Design review of a minibinder against a DUF5615 domain-containing protein from Hyphomicrobiales

Target sequence: MNLDFLIDECLHRRLVDLAAARGHLAEHVVRLGLAGTPDGLIAGAAVGRGAVLVTNNRRDFRRIYARLPRHPGLAVIVPNGPLALQARLFEGLMIHLEDHAPADCLVEIDAAGAVTLEPWSAARSD

Starting binder sequence: MREGETEEERKERLKREEPKILAQYFEVVVEDIIEDERKKVGDLGEESLKKIMRLIGMAAVLLGLRRRRFLRKLQ

Structure prediction before any mutation:
């Protein structure tokens, strides 16, 4: 399936290239002029674009996404790390999401590459 | 598309539902914008309120941009 990603400023801009290499659309928040803006505005951009937001910041975005009636998905790369680690984990994340729809879900990938996908509000989906 | 729904019925349903859904998104985003500024400055003075108003304007644009794309994915 073709996915759309919005990549948060805490993650490397080159992850856009990895998404493109798999046939997905992606954009980085810096390229949209959204660096340093409130997390709610970044979430609004992801929703407006129909994009899965990819971030390292679970706590702040989890709080916002819990209040959204529906959303394209929140994906968290749990560990901090250099580009090489981010790239490996983002690749594993994309592979999983190609077979498991991320809409209305919290998706996490840990340092070992294990992916969890947890629906927030399955009953709110039409 | 819902079962048994004609193209015209779908268009009317989406027109009816879209403003309510967008209003919910907008409310969440605006509340976060205000709270984020309050956390940074404590008390909301005139400069903070001008900043909040500008960010709210950006939110309106961003939530409107390609909003139909996401709503179509939910169908």
């Amino acid at each position: 399936m073709n996915l759309d990603f919005l990549i948060d400023e805490c993650l490397h801009r080159r992850l856009v290239d990895l998404a493109a290499a798999r046939g997905h659309l992606a954009e980085h928040v810096v390229r949209l002029g959204l660096a340093g803006t409130p997390d709610g505005l970044i979430a609004g951009a992801a929703v407006g674009r129909g994009a899965v937001l990819v971030t390292n910041n679970r706590r702040d975005f989890r709080r916002i996404y819990a209040r959204l009636p529906r959303h394209p998905g929140l994906a968290v790369i749990v560990p901090n790390g250099p580009l090489a680690l981010q790239a490996r984990l983002f690749e594993g994340l994309m592979i999983h999401l190609e077979d498991h729809a991320p809409a209305d879900c919290l998706v996490e990938i840990d340092a070992a590459g294990a992916v969890t996908l947890e629906p927030w509000s399955a009953a709110r989906s039409d | 598309m819902r079962e048994g729904e004609t193209e015209e019925e779908r268009k009317e349903r989406l027109k009816r539902e879209e403003p309510k859904i967008l209003a919910q998104y907008f409310e969440v985003v605006v509340e976060d914008i205000i709270e984020d500024e309050r956390k940074k400055v404590g008390d909301l003075g005139e400069e903070s309120l001008k900043k909040i108003m500008r960010l709210i304007g950006m939110a309106a644009v961003l939530l409107g941009l390609r909003r139909r794309r996401f709503l179509r994915k939910l169908q």

All structures and outcomes described here come from computation, and none has been measured by experiment.

Step 1. In the binder's second helix, Leu62 changes to Phe and Arg67 to Tyr. Leu62 lies against target Leu34, Leu41 and Ala45, while binder Arg67 only grazes target Gly48. Modeling suggests that the binder gains affinity, and this variant replaces the starting design as the incumbent, the best design so far. Phe62 contacts target Leu34 and Ala45, and Tyr67 makes no stable contact. The ring may cover this nonpolar patch better, or removing a positive charge near target Arg49 may help; the two effects are not separated.

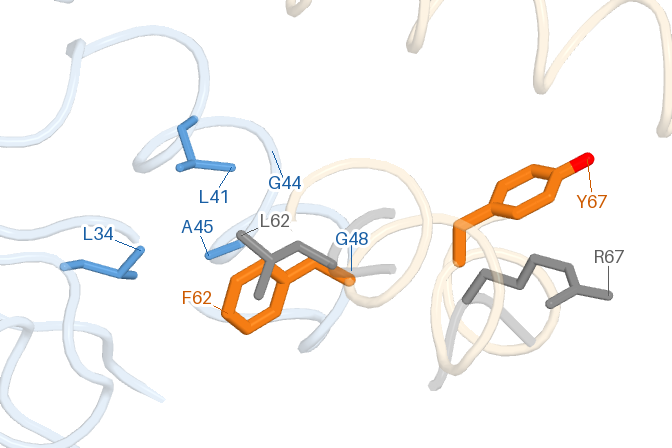
Binder Leu62 to Phe and Arg67 to Tyr near target Leu34, Leu41, Ala45 and Gly48, with old side chains gray, new ones orange and target residues blue. Here and below, any dashes link polar atoms that lie close in one sampled model; a bond that most other predictions lack is treated as absent in the text.

Step 2. Binder Leu55 changes to Tyr and Phe70 to Ser, both in the second helix. Leu55 rests on target Thr37, Pro38 and Leu41, and Phe70 on target Gly50, Arg70, His71 and Pro72. The variant is predicted to perform better than the incumbent, and both changes carry forward. Tyr55 keeps the same partners, while Ser70 trades the ring's contacts for a hydrogen bond to the backbone of target Val47. Aromatic rings often sit well against proline, so Tyr55 may contribute, as may the new bond.

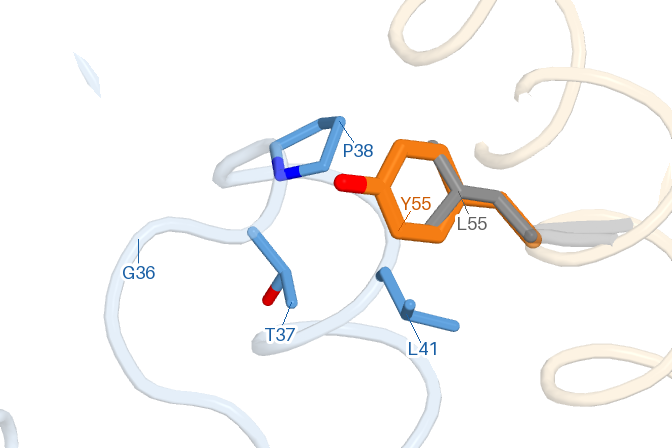
Binder Leu55 to Tyr beside target Gly36, Thr37, Pro38 and Leu41.

Step 3. Binder Asp36, in the first helix, and Ala59, in the second, both change to Trp. Asp36 contacts target Pro38, and Ala59 just reaches target Leu41. The variant is expected to bind far less strongly than the incumbent and is dropped. It has no reliable modeled position on the target, so new contacts cannot be read. Plausibly there is too little room for so large a side chain at one or both sites.

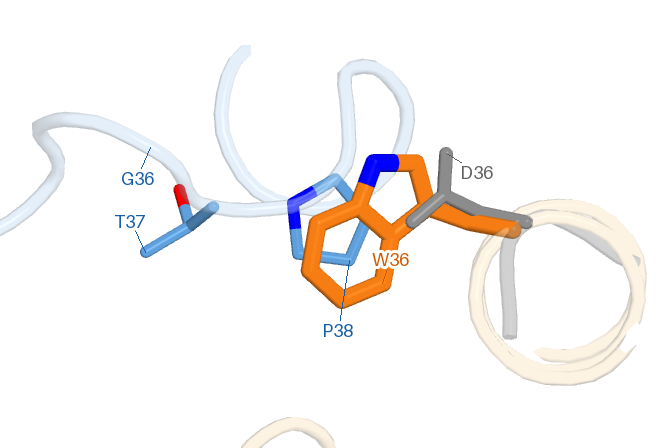
Binder Asp36 to Trp beside target Gly36, Thr37 and Pro38.

Step 4. In the binder's first helix, Val28 changes to Asp and Val29 to Tyr. Val28 sits against target Arg67 and Leu68, and Val29 against target Gly40. The pair greatly weakens predicted binding, and the incumbent stays. No dependable complex emerges. Asp28 would put a charge against a leucine, and Tyr29 a large ring where the target's backbone comes close; either could disrupt the fit.

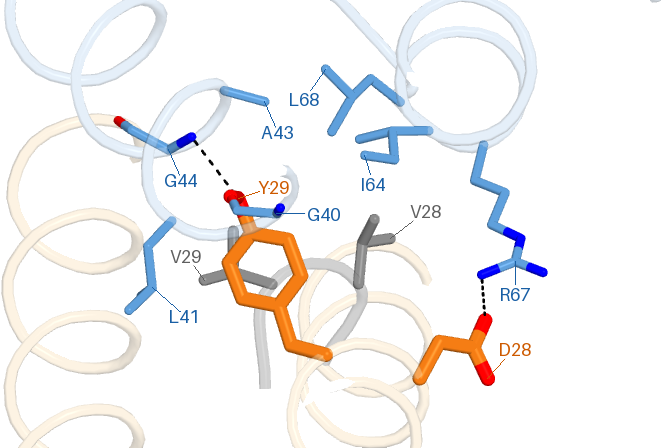
Binder Val28 to Asp and Val29 to Tyr among target Gly40, Gly44, Arg67 and Leu68.

Step 5. Binder Asp32 changes to Leu and Leu63 to Lys. Asp32 hydrogen-bonds to the backbone of target Gly40, touches Gly40 and Ile64, and forms a salt bridge with target Arg63. Leu63 lies across target Gly44 and Val47. Modeling suggests a large loss of affinity, and neither change is kept. The variant's placement is uncertain, but both changes reverse the local chemistry: Leu cannot make the polar bonds of Asp, and Lys brings a charge to a nonpolar surface.

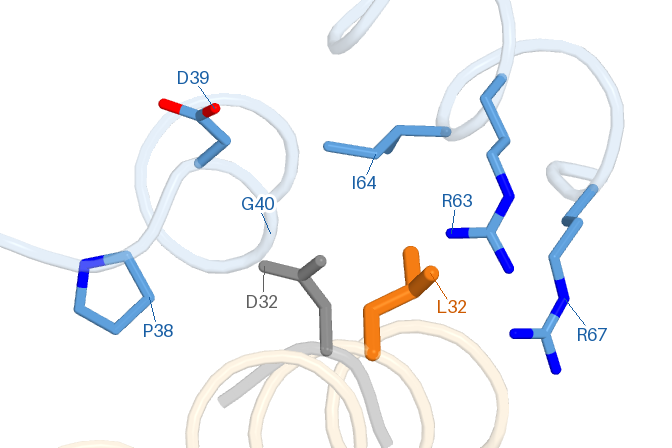
Binder Asp32 to Leu near target Gly40, Arg63, Ile64 and Arg67.

Step 6. Binder Gln24 changes to Phe and Leu74, near the C-terminus, to Met. Gln24 touches target Pro69, while Leu74 contacts target Arg70 and His71 and makes a backbone hydrogen bond to Arg70. The variant performs far worse than the incumbent in the prediction and is set aside. Phe24 still meets target Pro69, but Met74 has no lasting contact. Binder Tyr25 also stops resting on target Arg70, and binder Arg66 comes near that like charge. A generally poorer fit around this target loop may be responsible.

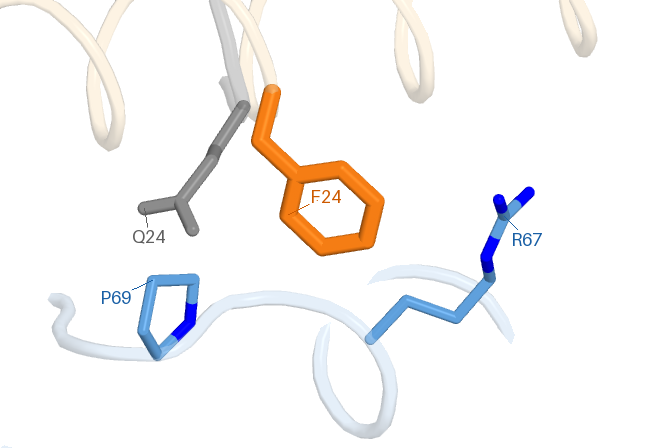
Binder Gln24 to Phe beside target Arg67 and Pro69.

Step 7. Binder Tyr25 changes to Gln and Leu74 to Ile. Tyr25, in the first helix, spans target Val47, Leu68, Pro69 and Arg70 and hydrogen-bonds to the Arg70 backbone; Leu74 holds target Arg70 and His71. The variant is predicted to bind about as strongly as the incumbent, which remains. Gln25 keeps Leu68, Pro69 and the hydrogen bond. Ile74 loses its hold, but binder Ile21 now reaches target Arg70. Neither the ring at 25 nor the contacts at 74 appear essential, so losing the latter probably does not explain step 6 alone.

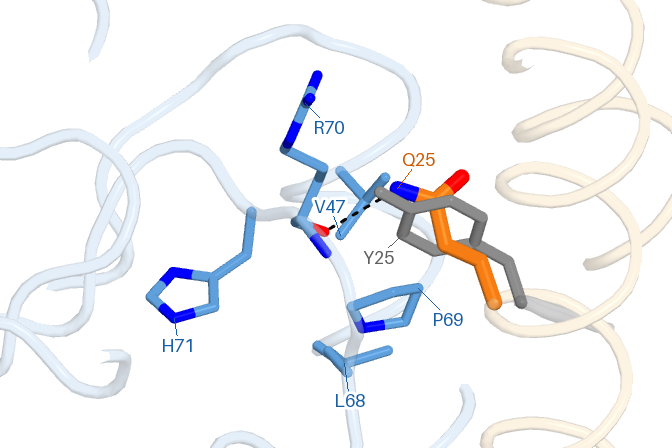
Binder Tyr25 to Gln beside target Val47, Leu68, Pro69 and Arg70.

Step 8. Binder Tyr25 changes to Pro and Ser70 to Leu. Tyr25 has the contacts just described, and Ser70 bonds to the backbone of target Val47. These changes sharply weaken modeled binding and are discarded. Pro25 only brushes target Val47 and Leu68, and Leu70 finds no regular partner. Proline lacks the amide hydrogen that a helix uses, so it may distort the first helix, and the lost Ser70 bond may add to the cost.

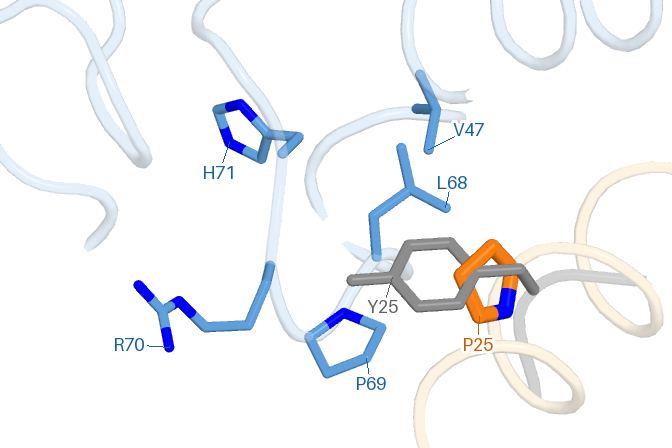
Binder Tyr25 to Pro near target Val47, Leu68, Pro69 and Arg70.

Step 9. Binder Glu31 changes to Arg and Phe62 to Tyr. Glu31, in the first helix, forms a salt bridge with target Arg67, and Phe62 covers target Leu34, Leu41 and Ala45 in the incumbent. Modeling suggests that the binder roughly retains its affinity, so the incumbent is unchanged. Arg31 now faces a like charge in target Arg67, Tyr62 keeps Leu34 and Ala45, and binder Arg69 gains a hydrogen bond to the backbone of target Gly48. The salt bridge may be worth little, or gains elsewhere may offset its loss.

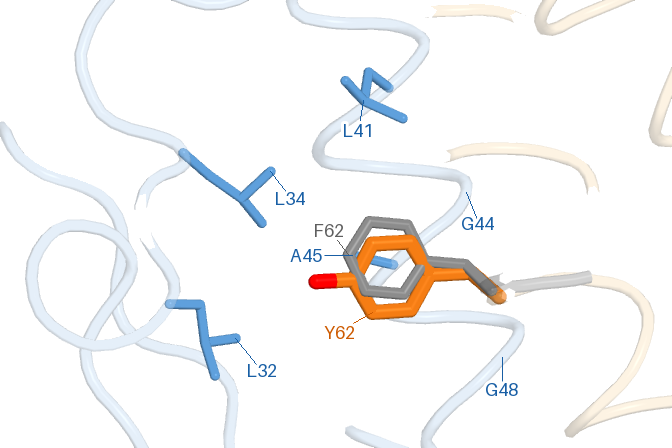
Binder Phe62 to Tyr among target Leu34, Leu41, Gly44 and Ala45.

Step 10. Binder Ile33 changes to Asn and Leu74 to Val. Ile33, in the first helix, leans on target Pro38, and Leu74 on target Arg70 and His71. The variant is computed to perform far worse than the incumbent and goes no further. It cannot be placed on the target with confidence. Because the similar Ile was tolerated at 74, the likelier cause is polar Asn replacing a nonpolar contact with Pro38, though this is not tested alone.

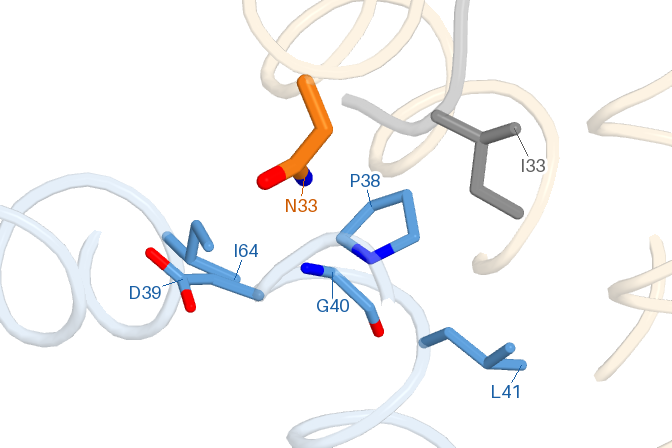
Binder Ile33 to Asn, overlaid on the incumbent's pose, near target Pro38, Gly40 and Leu41.

Step 11. Binder Ala59 changes to Arg and Leu74 to Trp. Ala59 lightly contacts target Leu41, and Leu74 lies by target Arg70 and His71. Predicted binding is far weaker than the incumbent's, and the variant is rejected. The model gives no trustworthy arrangement of the two chains. As in step 3, a large residue at 59 accompanies the loss, which suggests tight space there, but Trp74 could also be responsible.

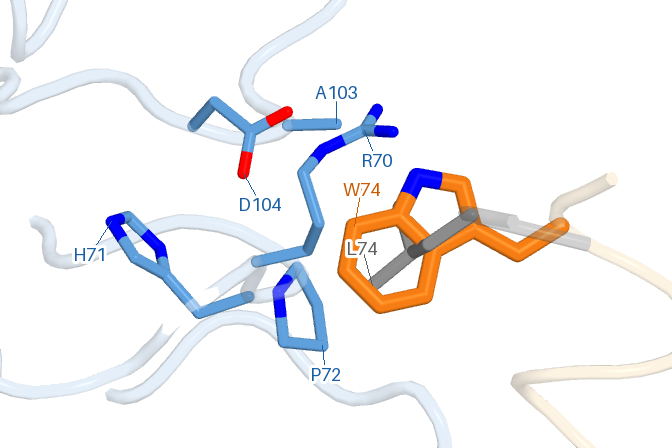
Binder Leu74 to Trp, overlaid on the incumbent's pose, near target Arg70, His71 and Pro72.

Step 12. Binder Tyr25 changes to Thr and Arg66 to Ala. Tyr25 stretches from target Val47 to the loop at Leu68, Pro69 and Arg70. Arg66, in the second helix, touches target Gly48 and sits near the like charge of target Arg49. The pair improves predicted binding, and this variant becomes the incumbent. Thr25 contacts target Val47 and Leu68, and Ala66 also meets Val47. Binder Glu18 gains a salt bridge with target Arg70, binder Ile21 settles against that arginine, and binder Arg69 rests on target Arg49. Smaller side chains and less repulsion may let the helices seat better, though neither change can be credited alone.

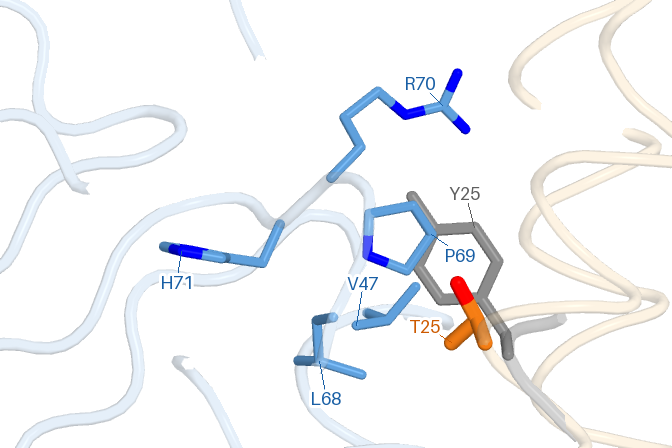
Binder Tyr25 to Thr beside target Val47, Leu68, Pro69 and Arg70.

Step 13. In the binder's first helix, Val29 changes to Gln and Lys40 to Thr. Val29 sits on target Gly40, while Lys40 only skims target Gly36. Modeling suggests that the binder loses much of its affinity, and the incumbent stands. No reliable bound structure results. Since Lys40 has so little contact, suspicion falls on Gln29, which, like Tyr in step 4, is longer and more polar than Val.

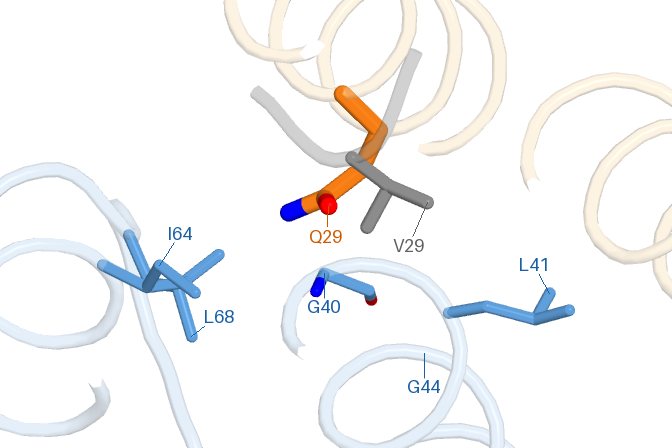
Binder Val29 to Gln, overlaid on the incumbent's pose, near target Gly40, Leu41 and Gly44.

Step 14. Binder Lys39, in the first helix, changes to Arg and Leu65, in the second, to Gln. Lys39 has no consistent target contact, and Leu65 grazes target Gly48. The variant is predicted to perform on par with the incumbent and is not adopted. Gln65 sits more fully against Gly48, while Arg39 approaches the like charge of target Arg63. These peripheral effects may be small or may cancel.

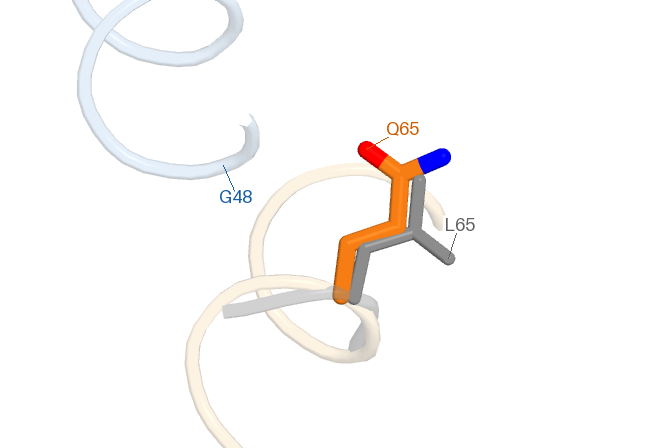
Binder Leu65 to Gln beside target Gly48.

Step 15. Binder Lys20 changes to Arg, again with Leu65 to Gln. Lys20, in the first helix, makes no stable target contact, and Leu65 just reaches target Gly48. The variant is expected to bind about as strongly as the incumbent, which is retained. Arg20 also finds no partner, Gln65 again meets Gly48, and binder Arg69 hydrogen-bonds to the backbone of target Arg49. A similar result with a different companion change suggests that Gln65 itself is nearly neutral.

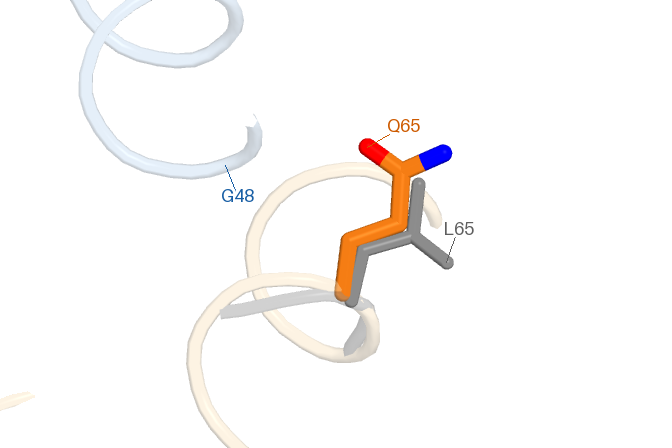
Binder Leu65 to Gln next to target Gly48, in the variant that also carries Lys20 to Arg.

Step 16. Binder Val29 changes to Ile and Leu65 to Arg. Val29 contacts target Gly40, and Leu65 is at the edge of target Gly48. The changes have little effect on predicted binding and are not carried forward. Ile29 touches target Gly40 and Gly44, while Arg65 remains marginal. Set beside Tyr and Gln, Ile suggests that position 29 accepts slight growth if the side chain stays branched and nonpolar.

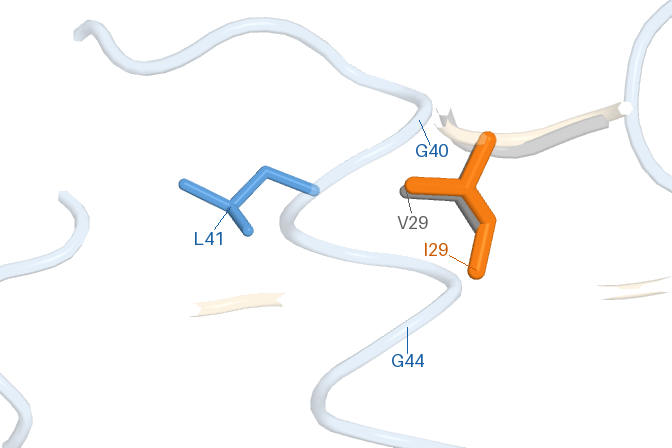
Binder Val29 to Ile against target Gly40, Leu41 and Gly44.

The best design overall comes from step 12 and carries Tyr25 to Thr, Leu55 to Tyr, Leu62 to Phe, Arg66 to Ala, Arg67 to Tyr and Phe70 to Ser. It is predicted to bind far better than the starting design, with a confidently modeled interface, although that model no longer shows target contacts for binder Ser70 or Leu74.

Final binder sequence: MREGETEEERKERLKREEPKILAQTFEVVVEDIIEDERKKVGDLGEESLKKIMRYIGMAAVFLGLAYRRSLRKLQ

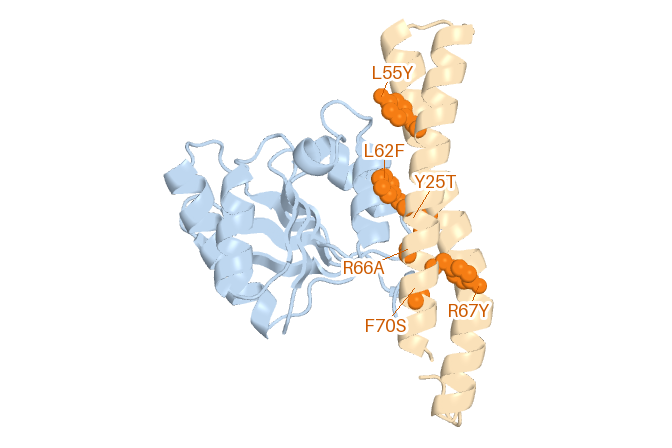
The final complex, with the target pale blue, the binder pale orange and the side chains that differ from the start as orange spheres.

The predictions favor nonpolar cover for the target surface running from Leu34 and Pro38 through Leu41 to Val47. On the binder, that means aromatic residues at 55 and 62, supported by Ile33 and Met58, with Val or Ile at 29 against target Gly40. Val28 against target Leu68 and Asp32, bonded to the target Gly40 backbone, are also worth keeping. Around target Val47, the favored combination is compact Thr25 and Ala66, with binder Glu18 and Ile21 engaging target Arg70. Binder positions 20, 39 and 65 appear permissive, and the salt bridge from Glu31 appears dispensable.

The predictions disfavor bulk at binder positions 36 and 59, proline at 25, long or polar residues at 29, a polar residue at 33, Leu at 32, and charge at 28 or 63. Phe24 with Met74 also fares poorly. Every change was made as part of a pair, so these preferences are inferences about individual positions, and they are firmest where several variants agree.